The target is CbiX, a cobalamin biosynthesis protein from Fusobacteriia. Its site combines helices and loops, with both nonpolar and polar side chains.

Target sequence: MRGILVVGHGSKVLEVNKNFKELIEVLRQKTGRDVRGANLTLAVPMLKDVIQSMYAEGFREITVIPYFLSNGSHVTEHIPKILKEMESNLKNLSFLLESSLLLNSLVIKAIEEKINNN

Starting 70-residue minibinder: MSIEEIKEALIILRAGRSALAVDYDIIDEEADEDDEEAQELLAQIEKTMDRIDKLIEKLEERKRKLEAAQ

All structures and binding outcomes here are computed, not measured. Each trial alters the baseline, the best design so far, and replacements carry forward only where stated. Replaced residues are the binder's; their contact partners are the target's.

Problem 1. Ala9, in helix 1, grazes target Ile111, while loop residue Asp34 has no steady partner. What does A9M/D34G do?

Solution. The modelled interaction gets stronger, and both replacements enter the baseline. Met9 packs against Ile111 and Lys114, while Gly34 stays unengaged. Methionine's reach plausibly helps, though neither replacement is tested alone.

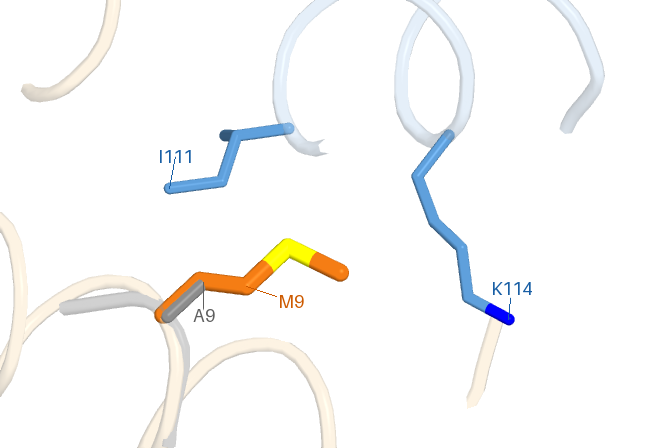
A9M beside Ile111 and Lys114, with the old side chain gray, the new orange and target residues blue. These views use one predicted model apiece and draw its polar contacts as dashes; the discussion ignores those that don't recur across predictions.

Problem 2. Ile11 rests against target Glu22 and Val26; Arg62, in helix 2, hydrogen-bonds to the Ile115 and Asn118 backbones. How does I11R/R62Y fare?

Solution. The calculation strongly disfavors it. Arg11 keeps only Val26, and Tyr62 merely leans on Asn118. Lost packing and lost hydrogen bonds may both contribute.

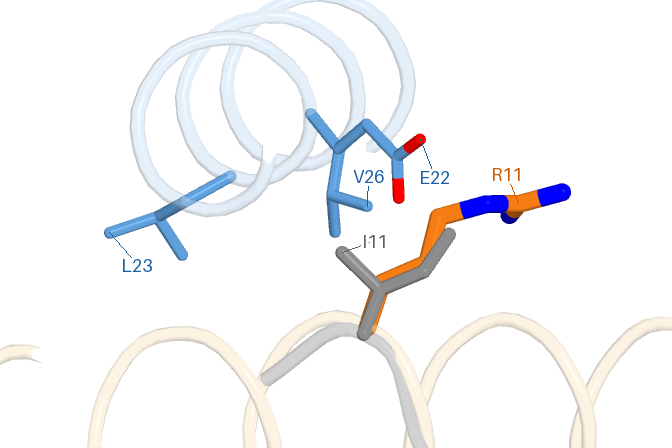
I11R with target Glu22, Leu23 and Val26.

Problem 3. Loop residue Met1 touches target Lys114 and Ile115; Ala15, in helix 1, meets Asn19 and Leu23. What follows from M1F/A15Q?

Solution. The pair is heavily disfavored, and the binder cannot be placed reliably. Glutamine may overcrowd alanine's spot, but Phe1 could share the blame.

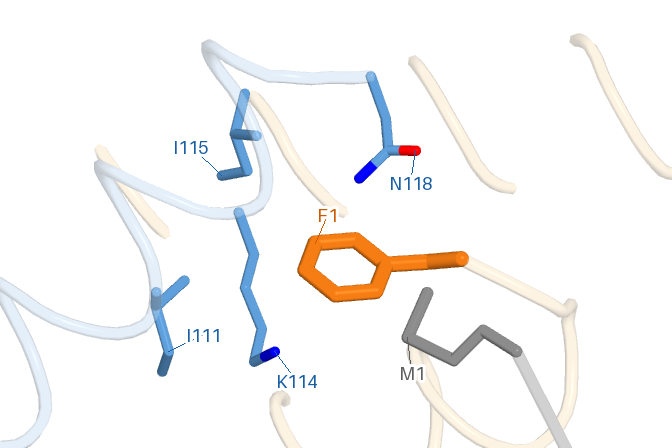
M1F with target Lys114, Ile115 and Asn118.

Problem 4. Glu8 forms a salt bridge with target Lys30; Lys65 lacks a lasting contact. What about E8D/K65E?

Solution. The prediction hardly moves. Asp8 keeps the bridge and packs against Val26 and Lys30, Glu65 stays free, and binder Arg62 loses its bond to target Ile115. Either acid apparently serves at position 8.

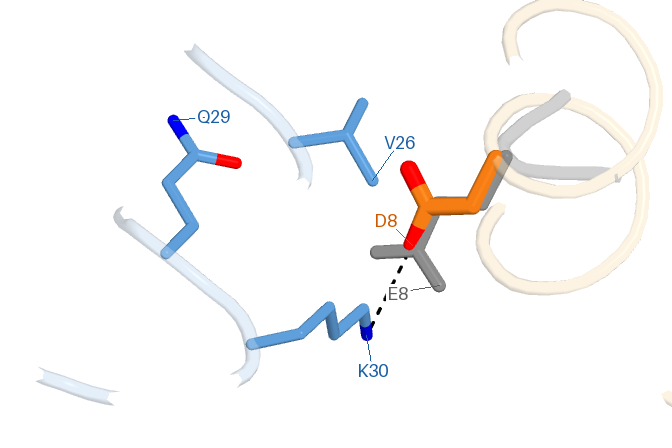
E8D with target Val26 and Lys30.

Problem 5. Lys58, in helix 2, has no steady partner. Does K58I matter?

Solution. The calculation is essentially indifferent. Ile58 only brushes target Ile115, probably burying too little surface to count.

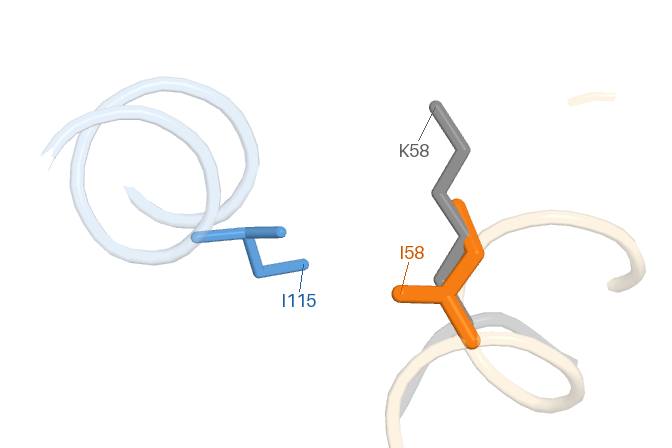
K58I with target Ile115.

Problem 6. Glu8 pairs with target Lys30, and Ile11 contacts Glu22 and Val26. What does E8W/I11L bring?

Solution. The modelled interaction gets much weaker. Leu11 retains its partners, but Trp8 trades the salt bridge for packing against Val26 and Lys30. Binder Ala19 loses target Leu102, while binder Asp23's hydrogen bond and Ile45's packing with target Leu69 disappear, suggesting a shifted binder.

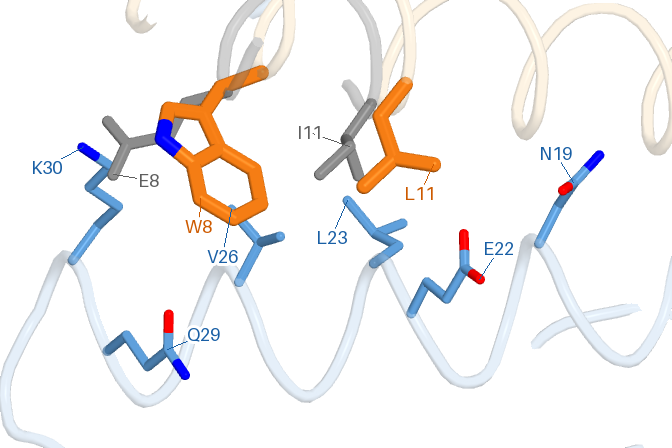
E8W/I11L with target Glu22, Val26 and Lys30.

Problem 7. In helix 1, Gly16's backbone hydrogen-bonds to target Tyr67; Ser18 touches Val16 and hydrogen-bonds to Asn19. How does G16M/S18L compare?

Solution. It is strongly disfavored. Met16 keeps the backbone bond and meets Tyr67, Val107 and Ile108, and binder Ile12 gains target Leu23. Leu18 contacts Glu15 and Val16 but forfeits the Asn19 bond. The added packing apparently cannot offset the pair's costs.

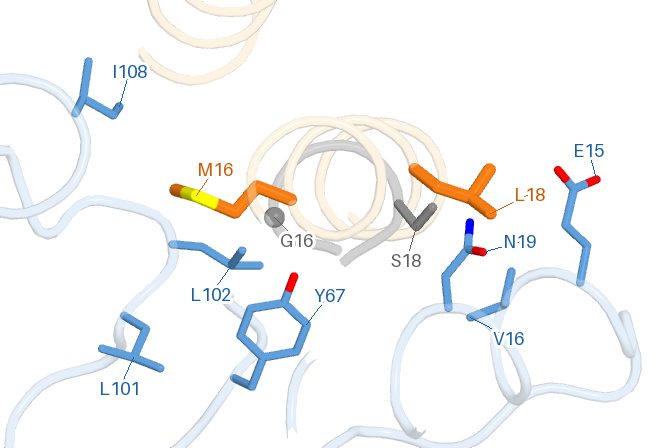
G16M/S18L with target Val16, Asn19, Tyr67 and Ile108.

Problem 8. Ile12 lies against target Val26; Ile52, in helix 2, has no persistent contact. What happens with I12Y/I52F?

Solution. Predicted binding weakens sharply. Tyr12 contacts Leu23 instead, and Phe52 reaches Ile108. The rings may be too bulky for this interface.

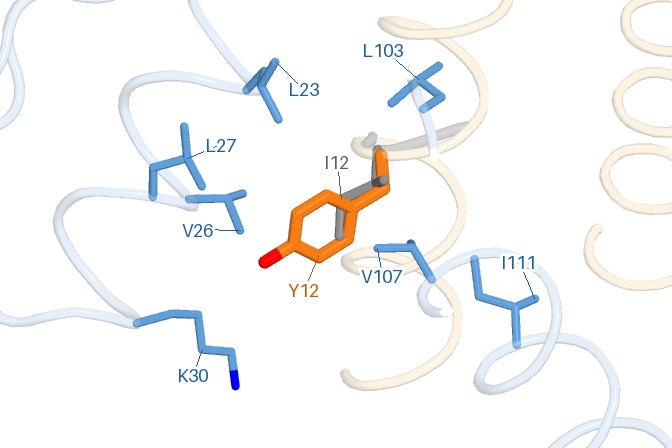
I12Y with target Leu23 and Val26.

Problem 9. Gly16 bonds to target Tyr67; Asp23 touches Leu69 and hydrogen-bonds to its backbone. What does G16M/D23L do?

Solution. The calculation heavily disfavors it and yields no dependable arrangement. Leucine's side chain cannot make aspartate's hydrogen bond, one possible cost alongside Met16.

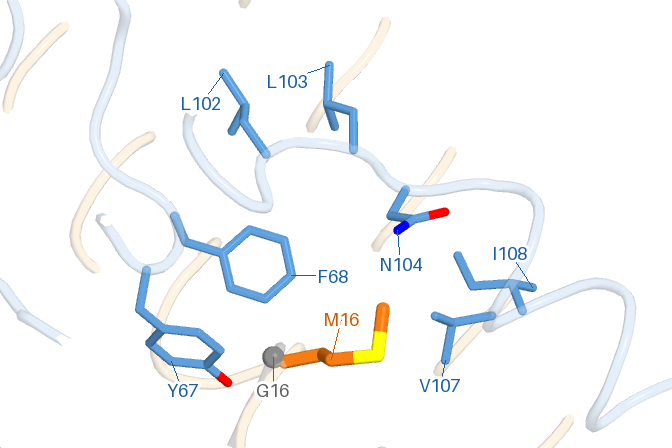
G16M with target Tyr67, Leu102 and Ile108.

Problem 10. Ala15 sits against target Asn19 and Leu23, and Asp23 bonds to Leu69. How does A15R/D23M fare?

Solution. It is strongly disfavored, leaving the binder's placement uncertain. Crowding by arginine and removal of aspartate's hydrogen-bonding group are both plausible causes.

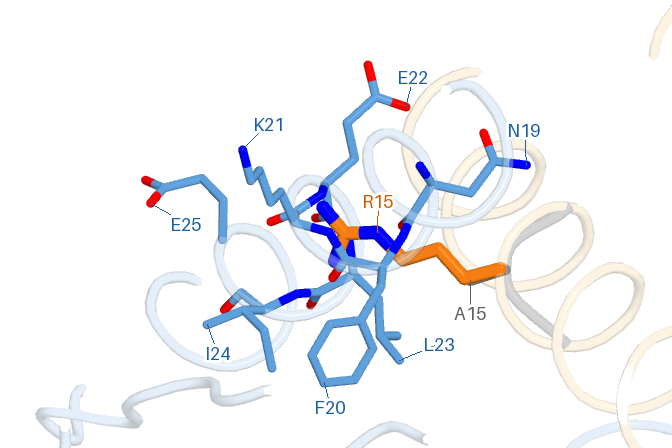
A15R, laid onto the earlier design's pose, with target Asn19, Glu22 and Leu23.

Problem 11. Gly16 engages target Tyr67 through its backbone. What does G16M do alone?

Solution. The modelled interaction becomes far weaker, although Met16 preserves that bond and adds Leu102 and Ile108. These contacts do not explain the loss, but this replacement could account for much of trials 7 and 9.

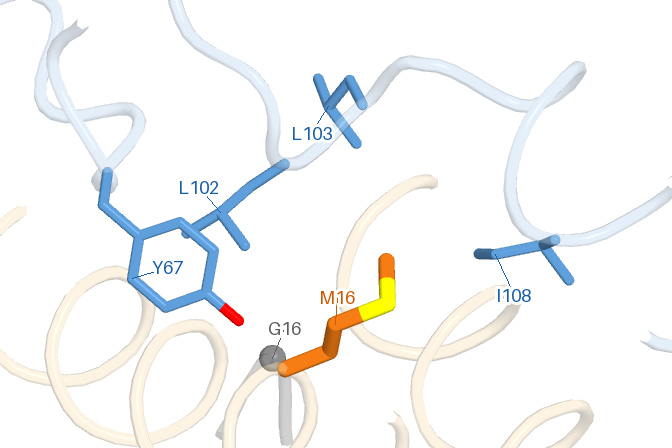
G16M with target Tyr67, Leu102, Leu103 and Ile108.

Problem 12. Leu41, in helix 2, lightly touches target Leu69 and Asn71. What about L41Y?

Solution. The calculation disfavors it. Tyr41 retains only a glancing contact with Asn71, so its ring perhaps fits this loop less well.

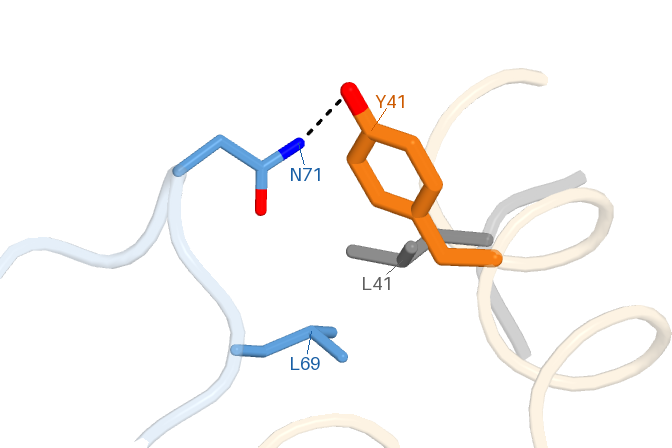
L41Y with target Leu69 and Asn71.

Problem 13. Ala15 meets target Asn19 and Leu23; Ala19, a turn along, meets Tyr67 and Leu102. What follows from A15V/A19L?

Solution. Predicted binding falls steeply, and no trustworthy complex emerges. At least one alanine probably sits too close to the target to allow a branched side chain.

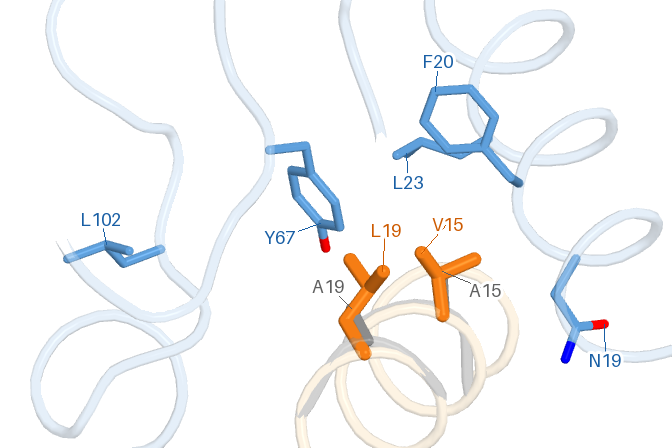
A15V/A19L with target Asn19, Leu23, Tyr67 and Leu102.

Problem 14. Leu55, in helix 2, leans on target Glu112. How does L55N compare?

Solution. It comes out about level. Asn55 hydrogen-bonds to Glu112 and packs against it and Ile115, which binder Lys58 now also contacts. These gains may just balance the cost of taking water from an amide.

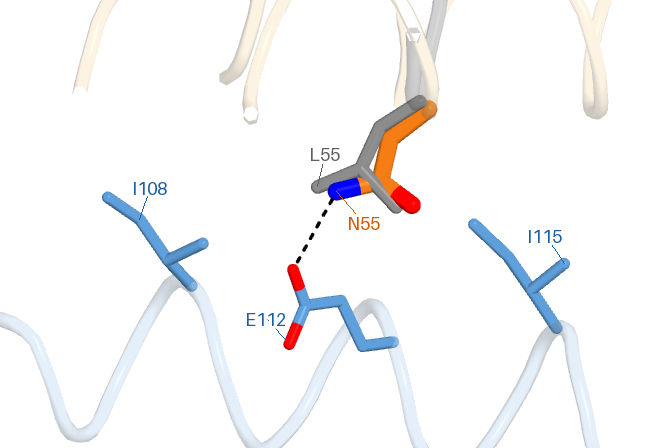
L55N with target Glu112 and Ile115.

Problem 15. In helix 1, Leu20 contacts target Leu69 and Leu102, and Glu30 skims His74. What does L20M/E30V bring?

Solution. A much weaker modelled interaction results. Met20 keeps Leu102 but exchanges Leu69 for Leu103; Val30 has no stable partner. Altered packing or valine's poor helix propensity could be responsible.

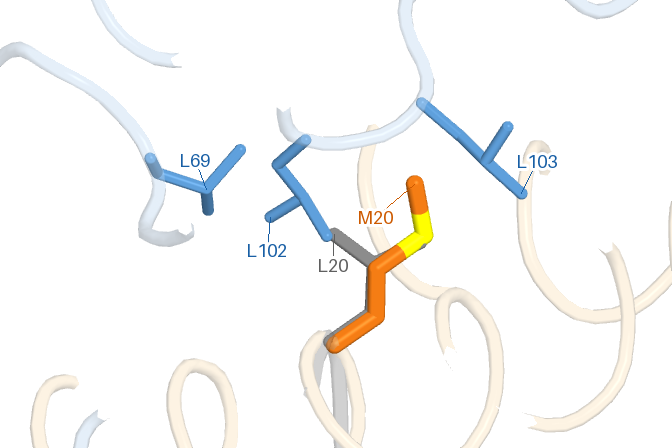
L20M with target Leu69, Leu102 and Leu103.

Problem 16. Ala15 adjoins target Asn19 and Leu23; Thr48, in helix 2, grazes Ile108. What happens with A15L/T48V?

Solution. The pair is greatly disfavored, with no reliable binding geometry. Every enlargement of Ala15 shares this result, suggesting tight space, though each comes with another replacement.

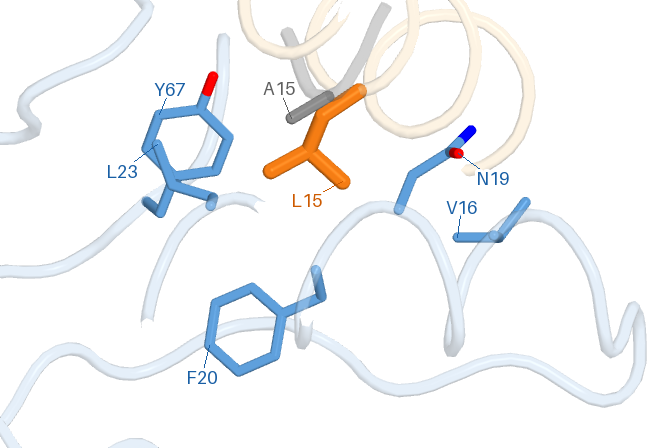
A15L with target Asn19, Leu23 and Tyr67.

Problem 17. Gly16 makes its backbone hydrogen bond to target Tyr67. What does G16E do?

Solution. The calculation favors it, and it joins the baseline. Glu16 keeps that bond, packs against Leu102 and hydrogen-bonds to the Leu103 backbone. Since similarly sized methionine is disfavored, the benefit likely comes from a carboxylate satisfying this loop's backbone.

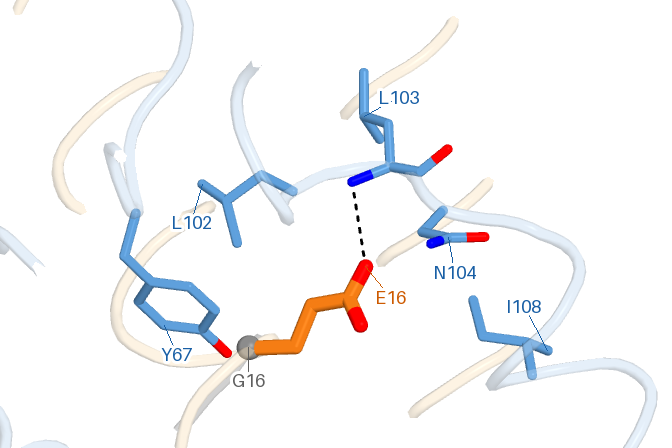
G16E with target Tyr67, Leu102 and Leu103.

Problem 18. Ile11 touches target Glu22 and Val26; Gln44, in helix 2, touches Leu103. How does I11V/Q44K fare?

Solution. The modelled interaction is about unchanged. Val11 and Lys44 keep the same partners, presumably offering comparable nonpolar surface.

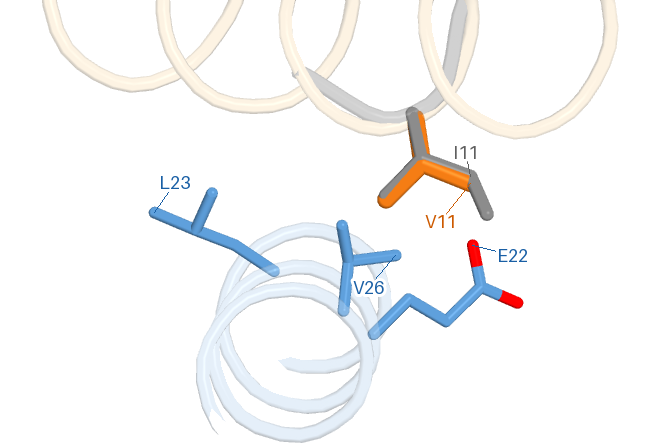
I11V with target Glu22, Leu23 and Val26.

The best design carries A9M/G16E/D34G. The calculation favors it by a wide margin over the start, and its interface is confidently predicted.

Final sequence: MSIEEIKEMLIILRAERSALAVDYDIIDEEADEGDEEAQELLAQIEKTMDRIDKLIEKLEERKRKLEAAQ

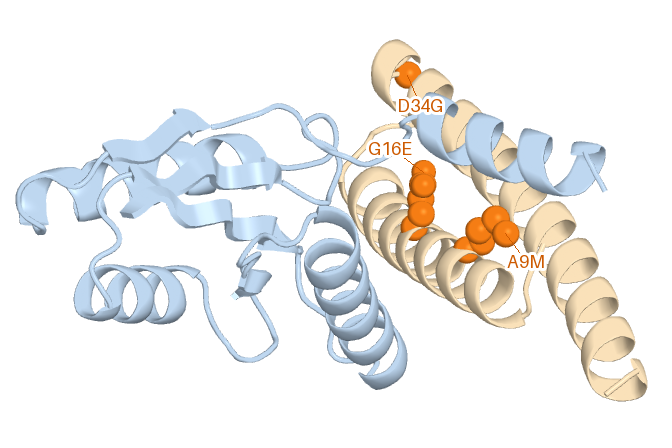
The final complex, with the target pale blue, the binder pale orange and side chains differing from the start as orange spheres.

The predictions favor a binder whose helix 1 lies close against the target. They support small residues at binder positions 15 and 19, methionine at 9 reaching target Ile111 and Lys114, and aliphatic side chains at 11, 12 and 20. Polar anchors complete the fit: an acid at 8 for target Lys30, serine at 18 for Asn19, glutamate at 16 for the Leu103 backbone, and aspartate at 23 for the Leu69 backbone. Of these preferences, only glutamate at 16 is isolated by a single replacement.

Helix 2 adds support, with binder Arg51 bridging to target Glu112 and binder Arg62 bonding to the target's Ile115 backbone, while positions 44, 55, 58 and 65 tolerate the replacements tried. The predictions argue against methionine at 16 and tyrosine at 41 and, on evidence from paired replacements, against enlarging the close-set alanines, removing polar anchors or introducing aromatic rings at the interface.